Substitutions in an antibody Fv against an AHH domain-containing protein

The target is an AHH domain-containing protein from Acinetobacter, and the sequence used here may cover just one domain of it.

Target sequence: MVWIDPFGLTCKSWLAKALDAGHTIPSDMTRPHGHHIVFKGKFEKTAYAPYVNKSKSILKKYGIDPVNDPANLMIANNGQGVHTVENAKKVSVELTKADREISSAVKCEQITVAQSKVLMRAELQIIGQKFLEVIDNGFVA

Starting antibody Fv: VH: EVQLVQSGAEVKKPGASVKVSCKASGYTITDHNIYWVRQAPGQGLEWIGEIDTEEGYANFNEKFKSRATLTVDTSTSTAYLELSSLRSEDTAVYYCARLEDDDYWGQGTLVTVSS VL: DIQMTQSPSSLSASVGDRVTITCKASQNIDKYVAWFQQKPGKAPKGLIYSANKLESGVPSRFSGSGSGTDFTLTISSLQPEDFATYYCQQHNQLPTTFGQGTKVEIK

The two are predicted to dock like this:
């Protein structure tokens, strides 16, 4: 019996981290990869910057670490066009809408600040699902 | 050390295609996007597009989108720009670049389109 | 597309001079401006990003300022190696676009 040292796996891939967080690989997915919904890279010198910076600012407002929080992960095909400027914009727009709605609910005392953090994590996953569904069903050629 | 080394100069006739290579060394090519910029003689810089070298997806300047193709071959650590239906105004030096952290540029590839 | 208009198109200066180059965007681009230096026969080199942040290894005599539509690159004391053409670039939206360039020549 070959024992693979579990301590030798101290740095996990983003796919492995997504699987550990309870994400699943769809049966028709051929090149599964762990993707950040709000992109984790440094894009300060590119057209991604306005959208990624806005999205990161919103996540940080709700205590969501853009790099490490599992709520900011999803599984999608590598090479399917996940990391486009257009998708970064769509994510930014959706997060801005969610921030408006959740912030209003807190201000109107419909929810607590603690509840707002849970809701934003749920909204981020919904936004990630829309992102994948747009790629699977949408205008991505 | 990080280097981007481009293919040599090309002379083409109108209507032809050209494929410029950009070989990356000193880093893993999938870690950073590759940007393509051109410069016509005596003119300024013009952005052609960029490729996500991990995903293989490209963003294009709409001006070039119908004629340009960006690809990457990760096994040879080489990115490619292909530009088809060449015209005389496509005469330029074509640059590849890595711009996300520190900037690294290829040496440039002169493409001359003449009848 | 966002037009980037540089001014002046060229200037003559002596070593030690303070040089100022401006760039005007056709619409608000917040801070999303970079500046590049290019010498004859060479690829461009990044100097400034996010309007006012120095690239690694760029001498402190270079500085950038501005936001919205009006941006400035300043060289506080021109050195012999600074005679080059300078470009601004916006990356607020696609397509990313460059100014036409400013050539800095020896007087």

The site consists mainly of two target stretches, K40 to Y51 and N78 to E86, each a loop leading into a helix. Antibody residues are marked HC (heavy chain) or LC (light chain) and numbered sequentially along each chain. All structures and changes in binding described here are computational predictions rather than experimental observations.

Trial 1 makes the substitution HC Y57S in CDR-H2, where the tyrosine rests against target G81 and T84. The variant is predicted to bind better than the starting Fv and becomes the working design. Serine keeps the G81 contact and hydrogen-bonds to the backbone of target H83, while HC D52 now packs against that histidine. The smaller side chain probably lets the two loops approach more closely.

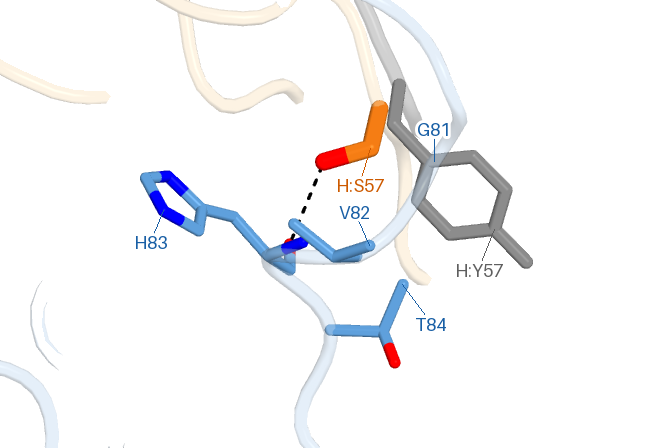
HC Y57S beside target G81 to T84, with the old side chain in gray, the new one in orange and target residues in blue. Each close-up shows one of several predicted models, with close polar atoms joined by dashes; a bond that most other predictions lack is treated as absent in the text.

Trial 2 tests LC H91Y in CDR-L3. The histidine lies against target K45 and T46 and hydrogen-bonds to the backbones of E44 and T46. Predicted binding is better, so the substitution is kept. Tyrosine gives up the bond to T46 but extends the packing to E44, and HC E100 gains contacts with target F43 and E44. The larger ring seems to cover this loop more fully.

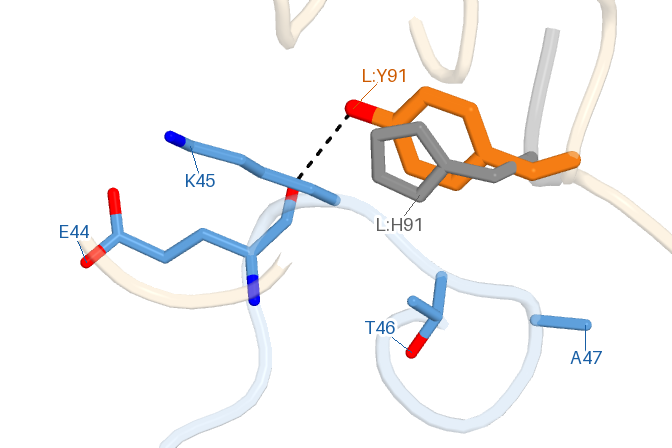
LC H91Y with target E44, K45, T46 and A47.

In trial 3, LC Q93I replaces a CDR-L3 glutamine that only grazes target Y51. The variant is predicted to bind about as well as the working design, which stays unchanged. Isoleucine finds no lasting contact, suggesting that it has little to grip here. A salt bridge appears between HC E54 and target K40 without evident benefit.

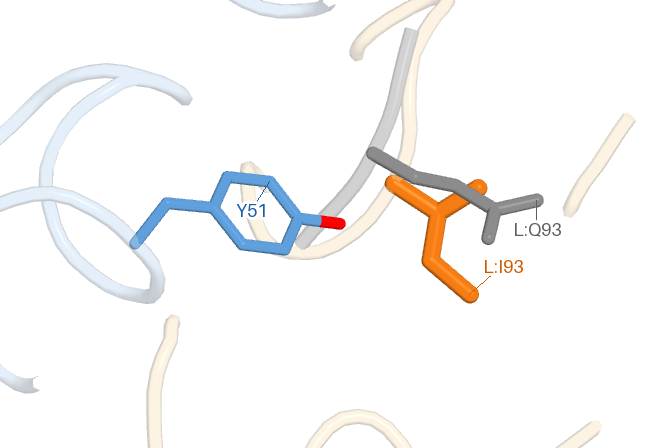
LC Q93I with target Y51.

Trial 4 turns to CDR-H3 with HC D102W, where the aspartate makes marginal contact with target K45. This design is predicted to bind worse and is set aside. Tryptophan engages K45 no more closely, and HC E100 loses contacts along target F43 to K45. Added bulk or lost negative charge may unsettle the antibody loop.

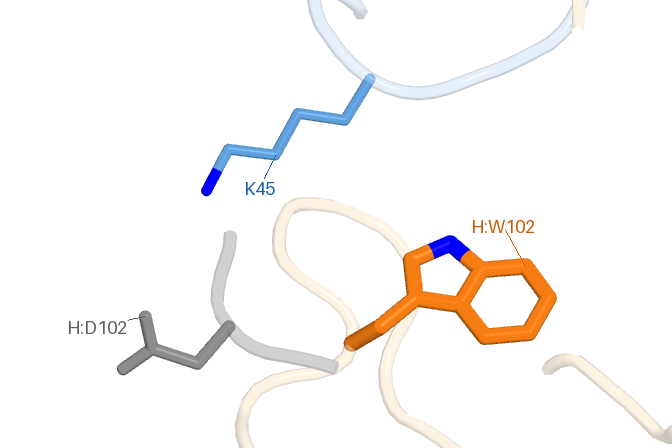
HC D102W with target K45.

Trial 5, LC Y91Q, replaces the tyrosine that spans target E44 to T46 and bonds to the E44 backbone. The variant is predicted to bind far worse, and tyrosine stays. No reliable bound arrangement emerges, so the new contacts are unknown. A flexible glutamine plausibly cannot supply the broad surface of the ring.

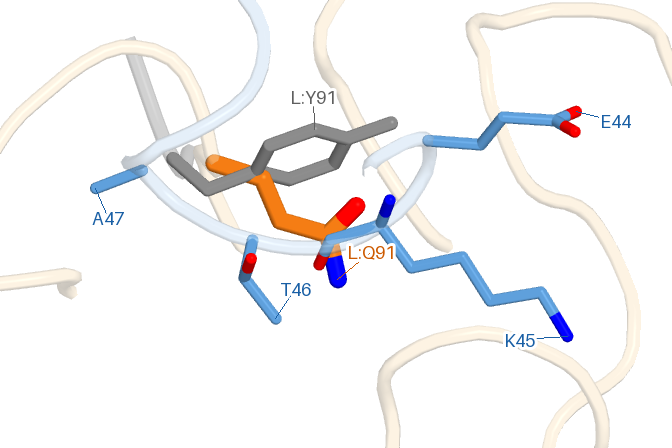
LC Y91Q, laid onto the working design's pose, with target E44 to A47.

Trial 6 introduces LC L94I in CDR-L3, where leucine touches target A47 and V85. Predicted to bind better, this variant becomes the working design. Isoleucine retains only V85, but CDR-H2 gains contacts: HC E50 meets target T46, HC E54 forms a salt bridge with target K40, and HC E55 bonds to the backbone of target Q80. The benefit may be indirect, with a side chain that branches nearer the backbone changing how the Fv sits.

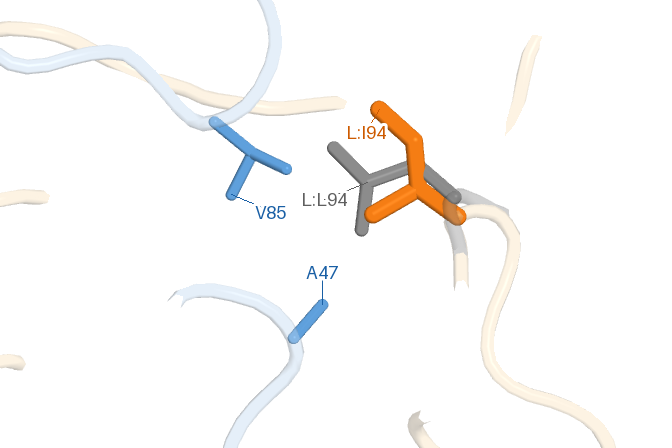
LC L94I with target A47 and V85.

Trial 7 tries LC Y91T, exchanging the ring along target E44 to T46 for a short side chain that also bears a hydroxyl. Modelled binding is far worse, and the change is dropped. Threonine still touches K45 and T46, but both it and HC E100 lose their packing and hydrogen bonding with E44. A hydroxyl apparently cannot make up for the reach of tyrosine.

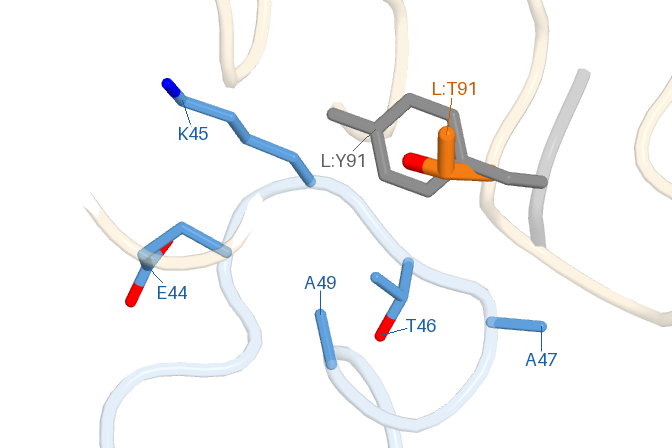
LC Y91T with target E44 to A47 and A49.

In trial 8, LC Y32F removes the hydroxyl from a CDR-L1 tyrosine lying against target A49 and P50. Predicted binding is essentially unchanged, so tyrosine remains. Phenylalanine covers the same residues, although some polar contacts elsewhere disappear. The ring is probably what matters on this small nonpolar patch.

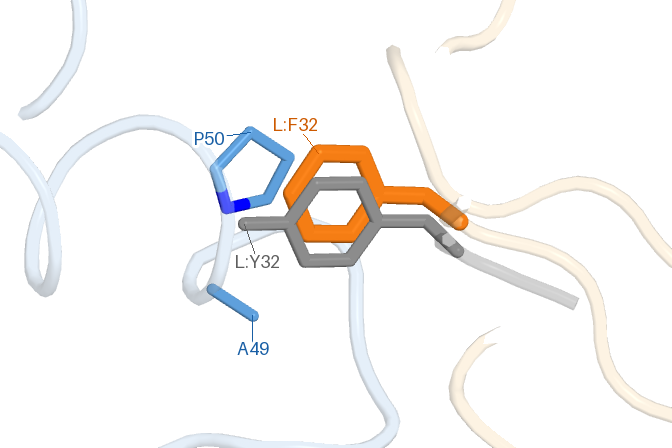
LC Y32F with target A49 and P50.

Trial 9 makes LC N92F in CDR-L3, where asparagine brushes target P50 and Y51. The variant is predicted to bind about equally well and is not adopted. Phenylalanine packs against P50, and its backbone hydrogen-bonds to Y51. Losses elsewhere, including the salt bridge from LC K53 to target E44, may cancel these gains.

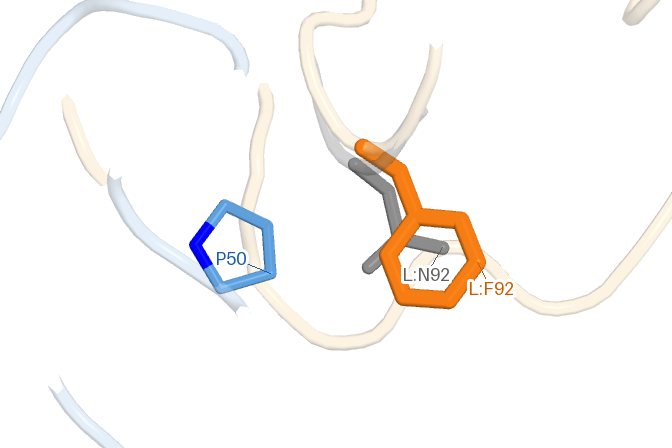
LC N92F with target P50.

Trial 10, LC Y91H, puts the original histidine in place of the tyrosine covering target E44 to T46. The result is predicted to bind far worse, so the working design keeps tyrosine. Histidine regains the backbone bond to T46 but no longer packs against E44. HC L99 and HC E100 lose hydrogen bonds to target K45, and new salt bridges from CDR-H3 to target K42 and K45 apparently fail to compensate. The loss exceeds the gain in trial 2, perhaps because LC I94 has changed the context.

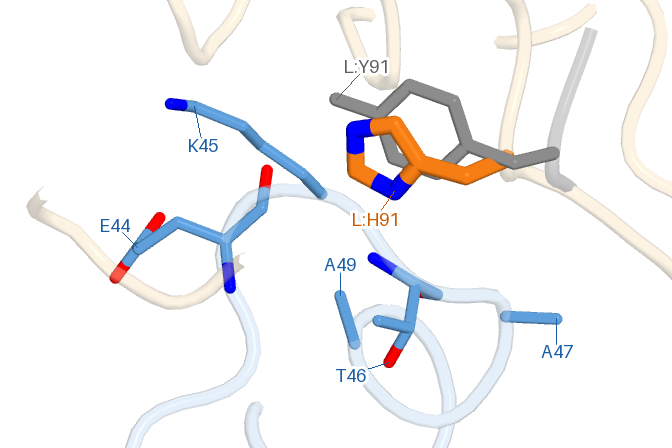
LC Y91H with target E44 to A47 and A49.

Trial 11 tests HC D101N, at a CDR-H3 residue that hydrogen-bonds to target K45 through its own backbone. Binding is predicted to stay about the same, and aspartate is retained. Asparagine makes the same bond, which likely explains why the side-chain charge matters little.

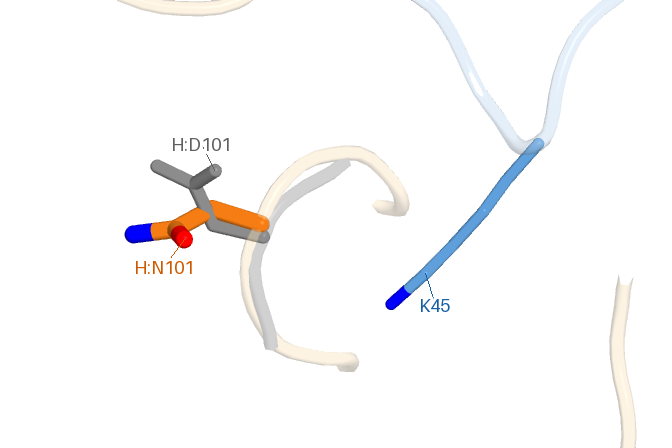
HC D101N with target K45.

In trial 12, LC E55Y replaces a CDR-L2 glutamate that packs against target K45 and forms a salt bridge with it. This variant is predicted to bind worse and is discarded. Tyrosine preserves the packing but cannot pair with the charge, and HC L99 and HC E100 lose contacts with the same target loop. The salt bridge may help position the lysine for its other partners.

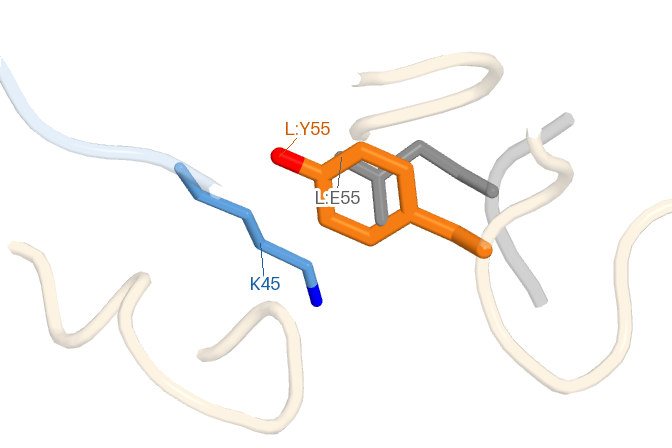
LC E55Y with target K45.

Trial 13 makes LC Q93E, where glutamine sits at the fringe of target A47 and Y51. Predicted binding hardly moves, and glutamine stays. Glutamate is just as loosely engaged, and neither target residue offers it a positive charge, which may be why nothing is gained.

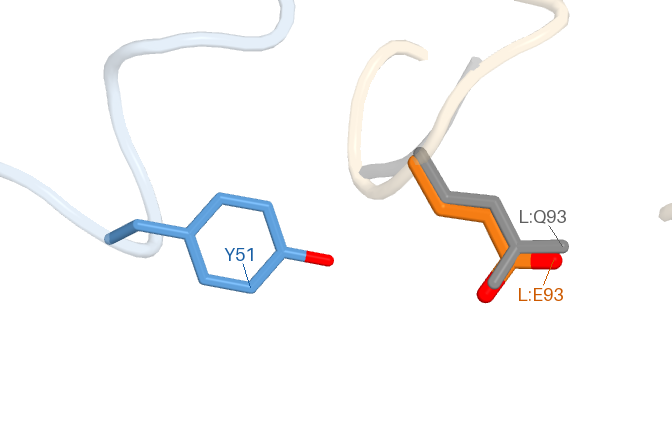
LC Q93E with target Y51.

Trial 14 introduces LC Y32R, replacing the ring that rests on target A49 and P50. The variant is predicted to bind far worse and is not kept. Arginine touches only P50, while HC Y35 and HC E50 lose their packing on target T46. A flexible, charged side chain probably suits this nonpolar patch poorly and shifts the wider interface.

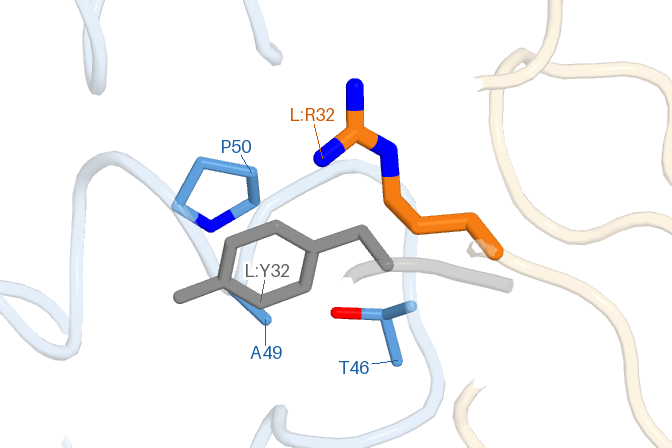
LC Y32R with target T46, A49 and P50.

The best design overall carries HC Y57S, LC H91Y and LC L94I. It is predicted to bind far better than the starting Fv, with moderate confidence in the modelled interface.

Final design: VH: EVQLVQSGAEVKKPGASVKVSCKASGYTITDHNIYWVRQAPGQGLEWIGEIDTEEGSANFNEKFKSRATLTVDTSTSTAYLELSSLRSEDTAVYYCARLEDDDYWGQGTLVTVSS VL: DIQMTQSPSSLSASVGDRVTITCKASQNIDKYVAWFQQKPGKAPKGLIYSANKLESGVPSRFSGSGSGTDFTLTISSLQPEDFATYYCQQYNQIPTTFGQGTKVEIK

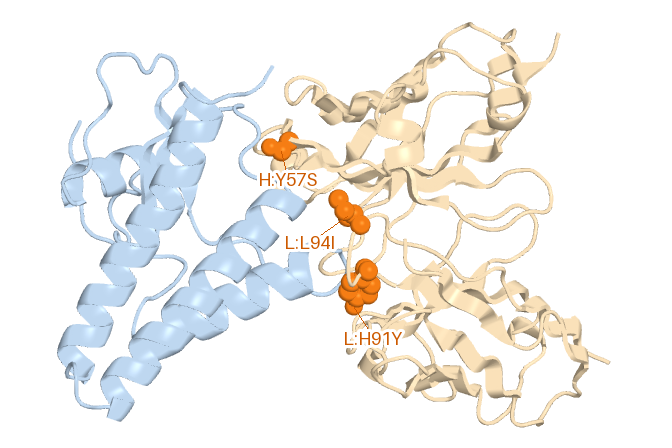
The final complex, with the target in pale blue, the Fv in pale orange and the side chains from HC Y57S, LC H91Y and LC L94I as orange spheres.

The predictions favor a binder that holds both stretches of the site. Along target F43 to T46, they favor tyrosine at LC 91 and glutamate at LC 55 to pair with target K45, supported by hydrogen bonds from HC L99 to HC D101. Target A49 and P50 call for an aromatic ring at LC 32, either tyrosine or phenylalanine. Along target Q80 to V85, the favored choices are a small polar serine at HC 57 and isoleucine at LC 94. HC E55 and HC N59 also bond to the target backbone there, though neither is varied in these trials.

The predictions argue against histidine, glutamine or threonine at LC 91, arginine at LC 32, tyrosine at LC 55 and tryptophan at HC 102. The substitutions tried at LC 92, LC 93 and HC 101 make little difference. Overall, they favor side chains shaped to let neighboring antibody residues reach the target's loops, while extra bulk or charge at the rim brings no predicted gain.